An arginine on one of the target's helices sits at the heart of this site, where the starting binder meets both its charged tip and its hydrocarbon stem. The target is an aromatic ring-cleaving dioxygenase from Pseudomonadota, and the binder is a helical miniprotein of 82 residues.

Target sequence: MSNIPQHINPIVAYHSHIYFTAETRHIAEQLNEELQDLFKIWDYRWLDASNGLHPTPMFRFAILKEDFSRYVEWILTRRQGLNVLVHAITGNDYIDHSYLTLWLGEQLQLGLEPMRKREEERQAQGVTNHQSDVFLTGLDINQAGKIRYKAGDDSYKARNITPQHPTNS

Starting binder: MTPKELYEAIRAAKTEEEKYEAYRALFKFLYDKKGKNFDDFSTNNVEELAEYTYEFVEELKKQGFDTKGLTVRILDFIFRQF

Co-folded model of the target and the binder:
Amino acid sequence: MSNIPQHINPIVAYHSHIYFTAETRHIAEQLNEELQDLFKIWDYRWLDASNGLHPTPMFRFAILKEDFSRYVEWILTRRQGLNVLVHAITGNDYIDHSYLTLWLGEQLQLGLEPMRKREEERQAQGVTNHQSDVFLTGLDINQAGKIRYKAGDDSYKARNITPQHPTNS
Amino acid sequence: MTPKELYEAIRAAKTEEEKYEAYRALFKFLYDKKGKNFDDFSTNNVEELAEYTYEFVEELKKQGFDTKGLTVRILDFIFRQF
């Protein structure tokens, strides 16, 4: 936390995480619908349980750089007390979550140590940021708005299958 | 499955589905060894997933397998689930 990064790669997009509890899940569901009516998103996940990194349930998505200011204005006014993380996507997942962050509401304590160790392993093995799955999914901006995601649907196949034959809507 | 079969499946995986199945098989094996249930990458504790990865790769190194880049490949997949 006290270390200032020596180098920060260019921002290619943003992730945002909207945190909730069992009591506020209905608010997150409402925000999920509003979000997708107003913004083109991708790289979506809905997690109904804590997992050692995120301390409460949350859903997350990628936001286009061009939509950043409009997204922040929307979430500032609509979050209804939910805590929100907005962080950059640069290909260094640890720096993205530990330094390149904006928190609305309370700053939650993320379980960052495994993420920090992963970055050390990447450096030790000479793996560049351009080979990071997180960076590569953030670069796939052509997926923005292609899928409308249902709250709570986080099965691997649902979130990792490209629609082959979209139905009429 | 044996550790060798798990290693070979991970190295051979090319599609996202193959990767998912190879890593799922690995973590079912690793959690079974600990007497714990593996449910899904997104719901299991990330610190455990990472620690078991380190342990598995170290065991493969001791047995003489080529583990170059393996730790990072597994961890990148895990962290993508969050």

All structures and outcomes here are a model's predictions, plausible perhaps, but never measured. Each mutant is compared with the template, the best design so far. Residues belong to the binder unless assigned to the target.

## Mutant 1: E47D, A50G

On helix 3, Glu47 rests against target Pro114, and Ala50 grazes it. What happens when E47D and A50G shorten both?

Result: The mutant comes out behind in the prediction, and the template stays. Asp47 still meets the proline, while Gly50 has no stable contact. Glycine may also loosen the helix.

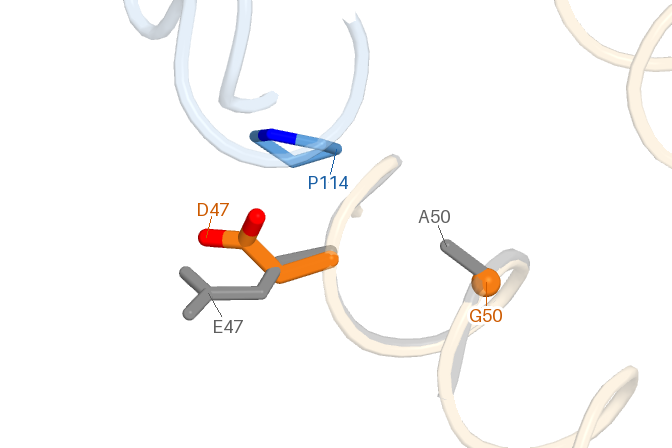
E47D and A50G beside target Pro114, with old side chains gray, new ones orange and target residues blue. In every panel, a dashed line is a polar contact in that particular model; the text goes by what most predictions agree on, which may be fewer bonds.

## Mutant 2: T15S, S42N

Loop residue Thr15 has no lasting target contact, while Ser42, in another loop, hydrogen-bonds to target Asp154. How do T15S and S42N fare?

Result: The calculation favors the pair, making this the new template. Asn42 gives up the hydrogen bond and brushes target Leu47 and Ala49. Phe82 gains packing against target Leu47, while Val46 leaves target Gly52. The loop may sit better, though neither substitution is tested alone.

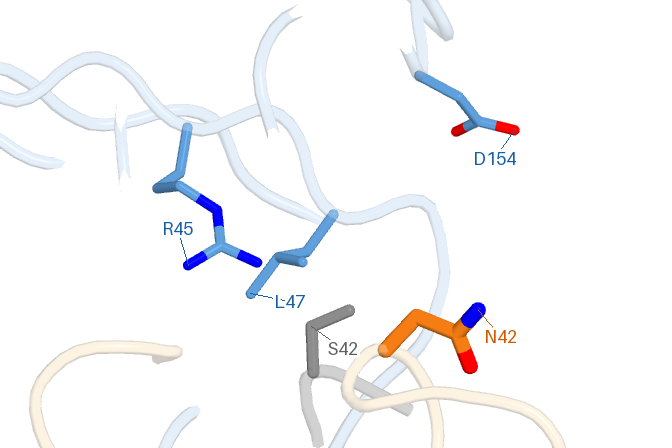
S42N with target Arg45, Leu47 and Asp154.

## Mutant 3: D40V, N45F

In the loop before helix 3, Asp40 has no stable partner and Asn45 skims target Asn51 and Gly52. What do the hydrophobic substitutions D40V and N45F do?

Result: They are computed to be strongly unfavorable and are dropped. The binder can no longer be placed reliably, perhaps because the loop's shape depends on polar side chains.

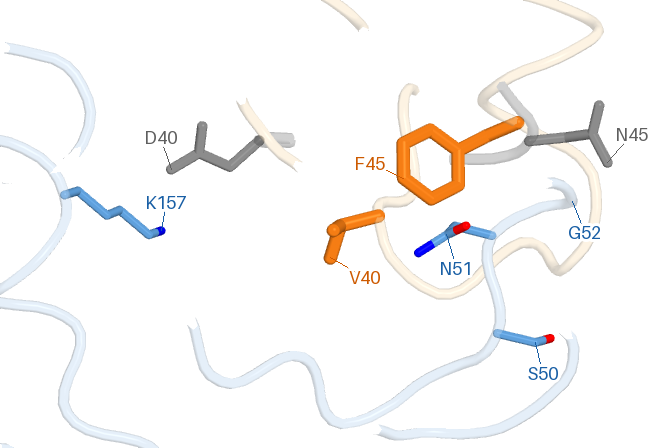
D40V and N45F laid onto the template's pose, near target Ser50, Asn51 and Gly52.

## Mutant 4: T43G, R80D

Loop residue Thr43 lightly touches target Ala49 and Ser50. On helix 4, Arg80 hydrogen-bonds to the backbone of target Ile161 and, through its own backbone, to target Arg60. What follows from T43G and R80D?

Result: The mutant is far inferior by the score and is discarded. No dependable binding arrangement emerges. Added loop flexibility, the charge reversal or both could be responsible.

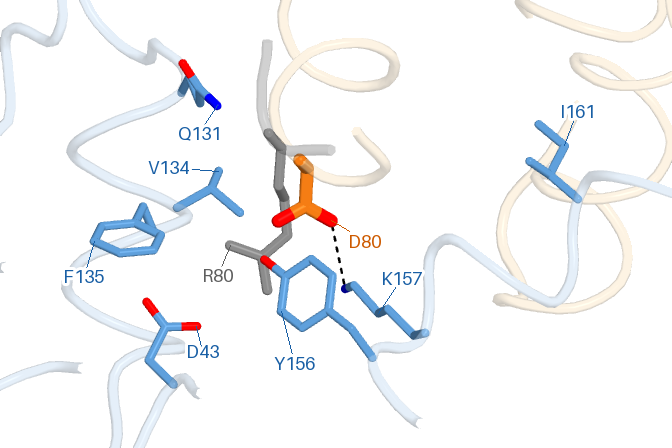
R80D with target residues including Asp43, Phe135 and Ile161.

## Mutant 5: F41W, D76S, R80Q

Loop residue Phe41 grazes target Arg45 and Leu47. On helix 4, Asp76 forms salt bridges with target Arg118, the central arginine, and Arg122, while Arg80 bonds to target Arg60 and Ile161. How do F41W, D76S and R80Q compare with the template?

Result: They come out far behind in the prediction, so the template stands. The binder's position becomes uncertain. Losing the negative charge facing the target arginines is one plausible cause.

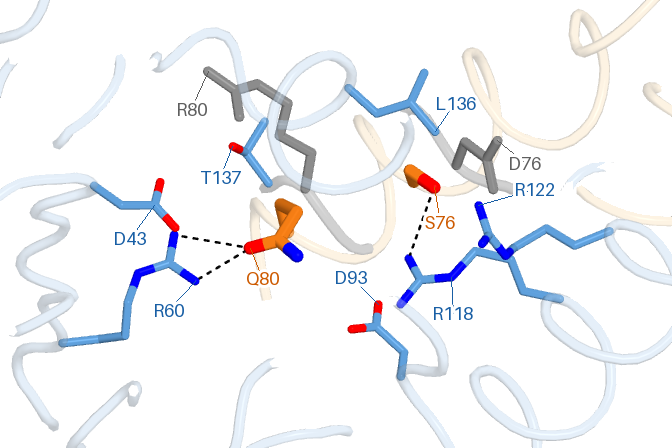
R80Q and D76S with target residues including Arg60, Arg118 and Arg122.

## Mutant 6: N45S, F79L

Asn45 brushes target Asn51 and Gly52, and Phe79 on helix 4 nestles among target Leu53, Pro114, Met115 and Arg118. What is the effect of N45S with F79L?

Result: The calculation disfavors the pair, and it is not kept. Ser45 still grazes target Asn51, and the Phe41 backbone gains a hydrogen bond to target Arg45. Leu79 reaches only target Met115 and Arg118, suggesting that it covers this patch less fully than a ring.

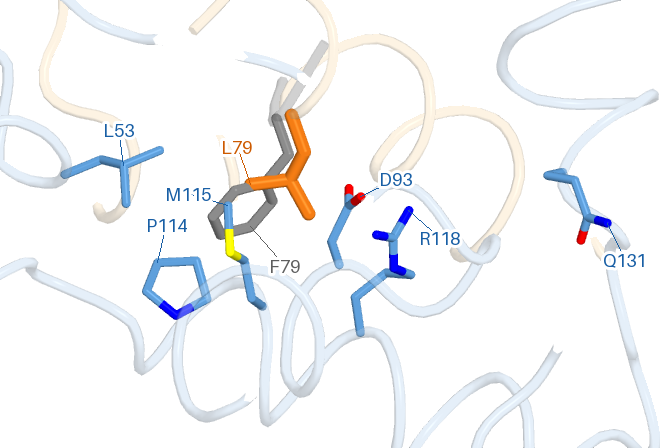
F79L with target residues including Leu53, Pro114, Met115 and Arg118.

## Mutant 7: Y54R, F82Y

Tyr54 on helix 3 just reaches target Lys117 and Arg118. The terminal Phe82 lies against target Leu47 and Asn51, its backbone bonded to target His54. Where do Y54R and F82Y leave the design?

Result: Superior by the score, this mutant becomes the template. Arg54 forms a salt bridge with target Glu121 and lies along target Lys117 despite their like charges. Tyr82 keeps the contacts with target Asn51 and His54. Val46 regains target Gly52, while Thr71 leaves target Glu121. The new salt bridge may explain the gain, but the tyrosine could contribute.

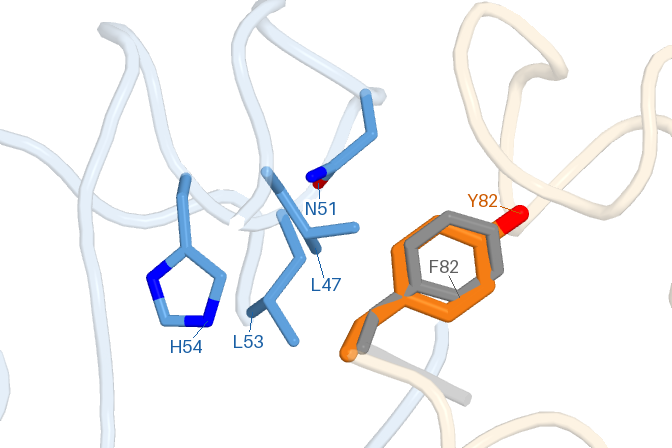
F82Y with target Leu47, Asn51, Leu53 and His54.

## Mutant 8: T43G, T71L

Thr43 skims target Ala49 and Ser50, and Thr71 on helix 4 now lacks a stable contact. What comes of T43G and T71L?

Result: The pair is computed to be highly unfavorable, leaving the template unchanged. The binder shifts, with Gly43 grazing target Asn51 and Leu71 grazing target Glu121. Gly69 bonds to target Gln125, and Phe79 trades target Met115 for Leu53. Val46 loses its backbone hydrogen bond to target Asn51 and its packing against target Gly52, which may be the main cost.

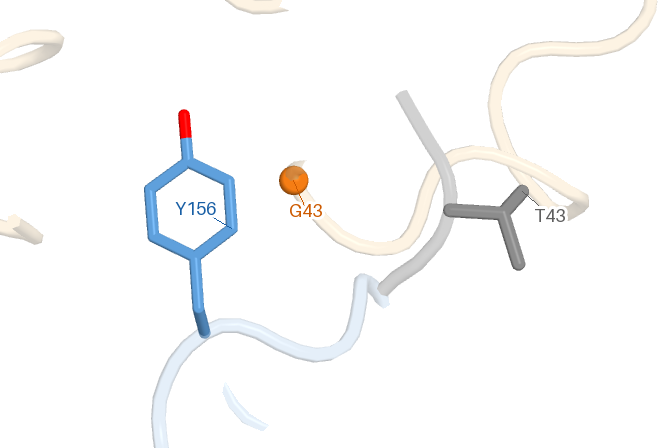
T43G with target Tyr156, the old binder laid onto the new pose.

## Mutant 9: N44D, E47S, E51L

Loop residue Asn44 brushes target Asn51. On helix 3, Glu47 leans on target Pro114 and Glu51 forms a salt bridge with target Lys117. How do N44D, E47S and E51L perform?

Result: They come out behind in the prediction and are set aside. Asp44 keeps the light contact, Ser47 hardly reaches the proline, and Leu51 has no stable partner. Lost packing and charge pairing probably both matter.

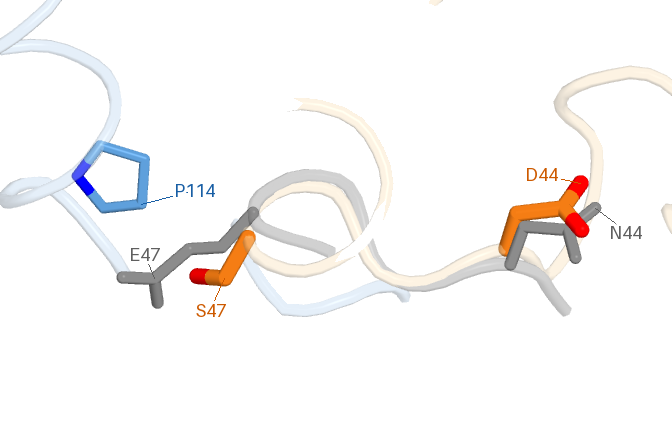
N44D and E47S with target Pro114.

## Mutant 10: L75Q, R80D, Y82M

Leu75 on helix 4 lies against target Arg118, the Arg80 backbone bonds to target Arg60, and Tyr82 contacts target Asn51 and His54. What do L75Q, R80D and Y82M bring?

Result: The mutant is inferior by the score and is not adopted. Gln75 keeps the packing, Met82 moves to target Leu53, and the backbone bonds persist. Asp80 pairs with target Arg45 and bonds to target Thr137, but approaches the like-charged target Asp43. Glu17 and Asn42 gain contacts, while Glu51 and Arg54 lose their salt bridges, a loss that may outweigh the additions.

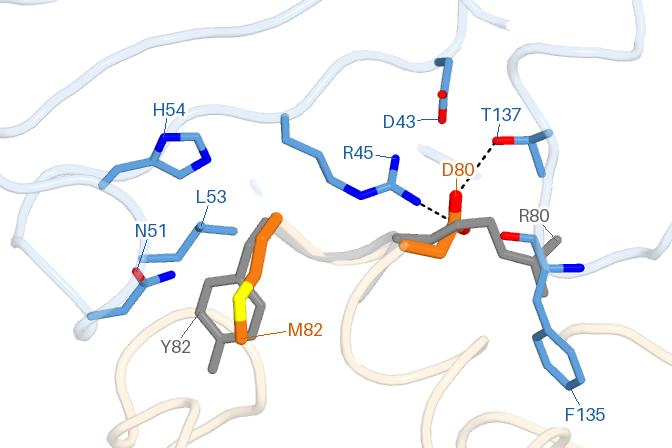
R80D and Y82M with target residues including Asp43, Arg45, Leu53 and His54.

## Mutant 11: R54A, L75P

Arg54 engages target Lys117 and Glu121, and Leu75 rests on target Arg118. What happens with R54A and L75P?

Result: The calculation strongly disfavors them, and the template remains. The model finds no trustworthy placement. Alanine cannot form the salt bridge, and proline probably distorts helix 4.

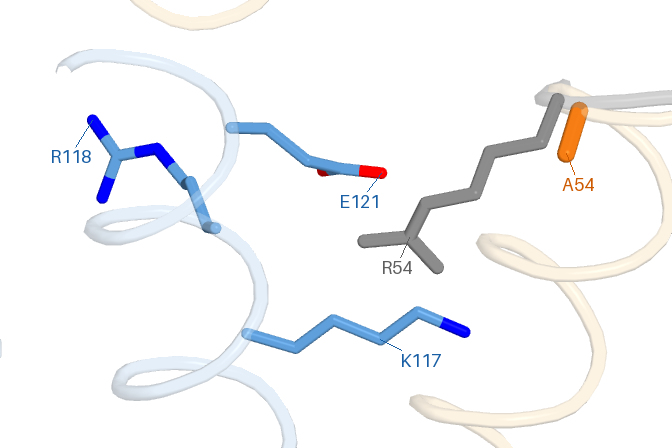
R54A laid onto the template's pose, with target Lys117, Arg118 and Glu121.

## Mutant 12: E47G, D76T

Glu47 touches target Pro114. Asp76 pairs with target Arg118 and Arg122 but also lies near the like-charged target Asp133. How does removing both acids through E47G and D76T turn out?

Result: The mutant comes out far behind in the prediction and is dropped. Its docking is uncertain. As in mutant 5, the loss of Asp76 is a likely cause, though glycine in helix 3 may add to it.

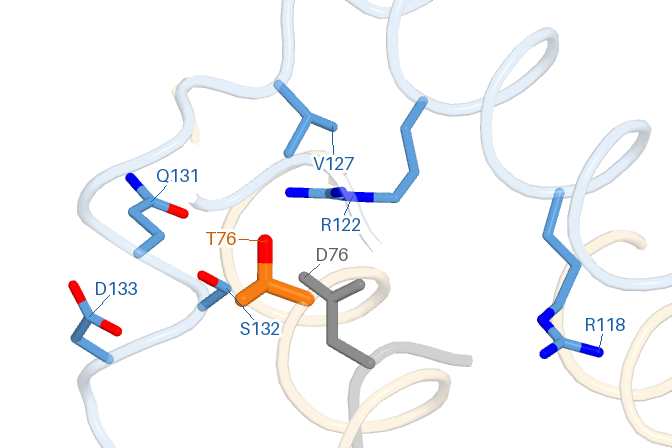
D76T with target residues including Arg118, Arg122 and Asp133.

## Mutant 13: D40F, F77W, F79S

Neither Asp40 in the loop nor Phe77 on helix 4 contacts the target consistently, while Phe79 covers target Pro114, Met115 and Arg118. What do D40F, F77W and F79S do together?

Result: Far inferior by the score, they are not carried forward. No reliable complex is predicted. Serine cannot replace the ring's packing, an explanation consistent with mutant 6, although the other substitutions may contribute.

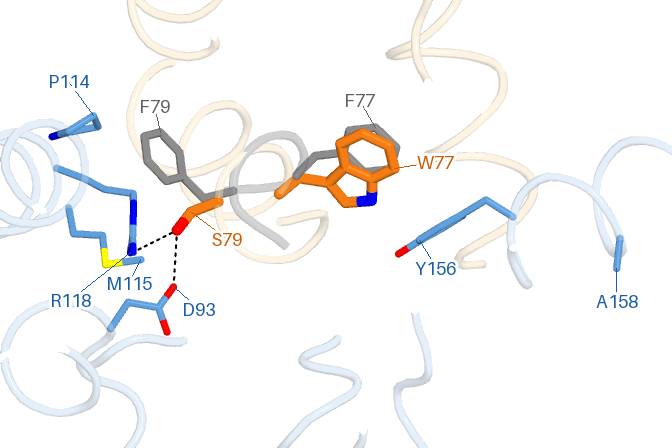
F79S and F77W with target residues including Pro114, Met115 and Arg118.

## Mutant 14: N37P, T43G, T71L

Loop residue Asn37 and helix residue Thr71 have no lasting target contacts, and Thr43 grazes target Ala49 and Ser50. What happens when N37P joins T43G and T71L?

Result: The combination is computed to be favorable and becomes the template. Pro37 has no stable contact, Gly43 keeps the light ones, and Leu71 brushes target Glu121 and Gln125. Arg80 gains a salt bridge with target Asp43. Only N37P separates this design from mutant 8, so the proline makes the difference in this setting, perhaps by restraining a loop that glycine loosens.

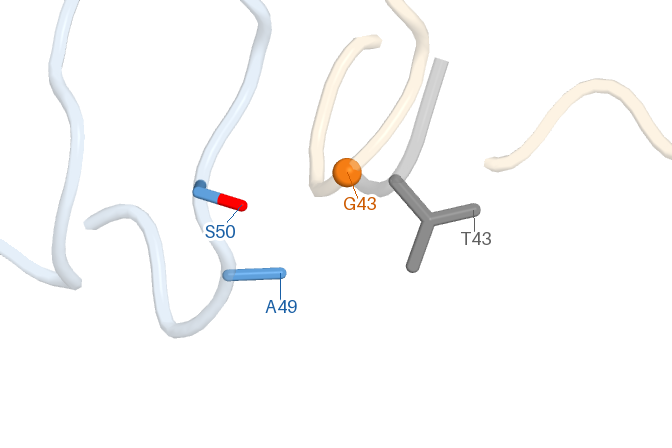
T43G with target Ala49 and Ser50.

## Mutant 15: E17N, Y20V, L75E

On helix 2, Glu17 skims target Asn160 and Tyr20 skims target Tyr156, while Leu75 on helix 4 lies against target Arg118. How do E17N, Y20V and L75E fare?

Result: They are heavily disfavored by the calculation and discarded. The binder shifts, Asn17 and Val20 lack stable contacts, and Glu51 loses its salt bridge. Glu75 still meets target Arg118 but lies close to target Glu121, which may repel it.

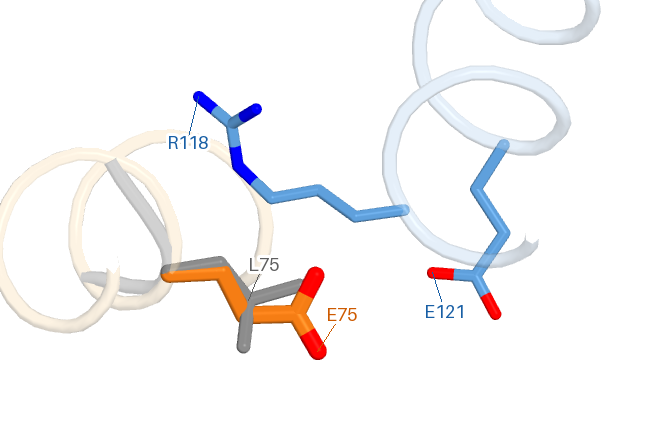
L75E with target Arg118 and Glu121.

## Mutant 16: E16Y, Y20L

Glu16 on helix 2 has no regular target partner, and Tyr20 just reaches target Tyr156. What is the effect of E16Y and Y20L?

Result: The mutant comes out about level in the prediction, so the template stays. Tyr16 settles against target Leu136 and Thr137, while Leu20 has no stable contact. Val72 adds packing with target Val127, and Asp76 bonds to target Ser132. The contacts do not explain why no gain follows.

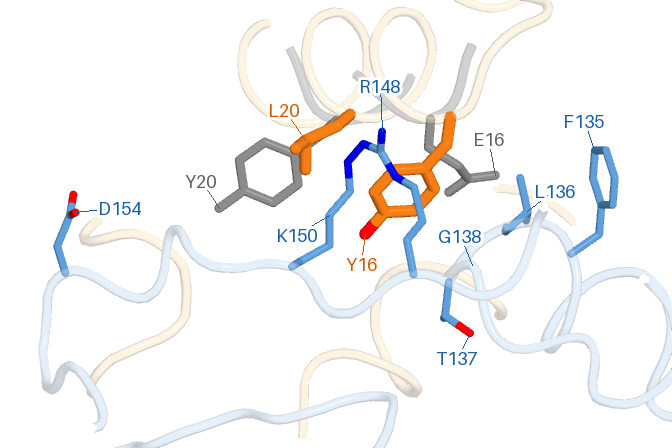
E16Y and Y20L with target residues including Leu136 and Thr137.

## Mutant 17: E21R, L75M

Glu21 on helix 2 makes no lasting target contact, and Leu75 rests on target Arg118. What do E21R and L75M change?

Result: The pair is computed to be roughly neutral, and the template is retained. Arg21 finds no partner, Met75 keeps the packing, and Val72 reaches target Val127. Methionine seems to supply much the same nonpolar surface as leucine.

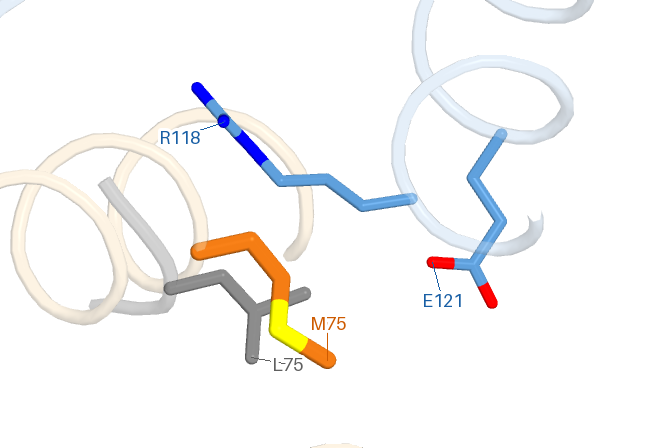
L75M with target Arg118 and Glu121.

## What this target wants

The best design is mutant 14, which comes out far ahead of the start in the prediction and has a confidently modelled interface. It carries T15S, N37P, S42N, T43G, Y54R, T71L and F82Y.

Final binder: MTPKELYEAIRAAKSEEEKYEAYRALFKFLYDKKGKPFDDFNGNNVEELAEYTREFVEELKKQGFDTKGLLVRILDFIFRQY

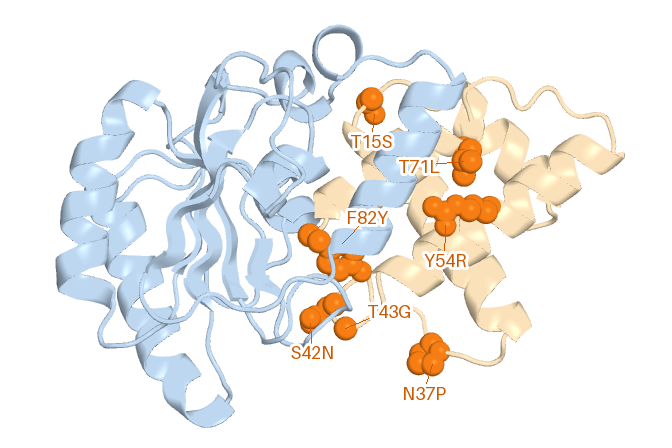
The final complex, with the target pale blue, the binder pale orange and side chains that differ from the start as orange spheres.

The predictions favor a binder whose helix 4 surrounds target Arg118, with an acid at 76 that also pairs with target Arg122, an aromatic ring at 79 that also covers target Pro114 and Met115, and a nonpolar chain such as leucine or methionine at 75. Val72 extends this surface to target Arg122 and Gln125. On helix 3, they favor a glutamate at 47 against target Pro114, an acid at 51 for target Lys117 and an arginine at 54 for target Glu121.

Along the target's loop, the favored design holds target Asn51 through the Val46 backbone, sets Asn42 and Tyr82 against target Leu47, and pairs Arg80 with target Asp43. Gly43 with Leu71 is favored only alongside Pro37.

The predictions disfavor mutants that remove the acid at 76, shrink the ring at 79, put proline or an acid at 75, introduce glycine into helix 3, or place hydrophobic residues at 40 and 45. Because substitutions come in groups, these preferences for individual positions remain inferences.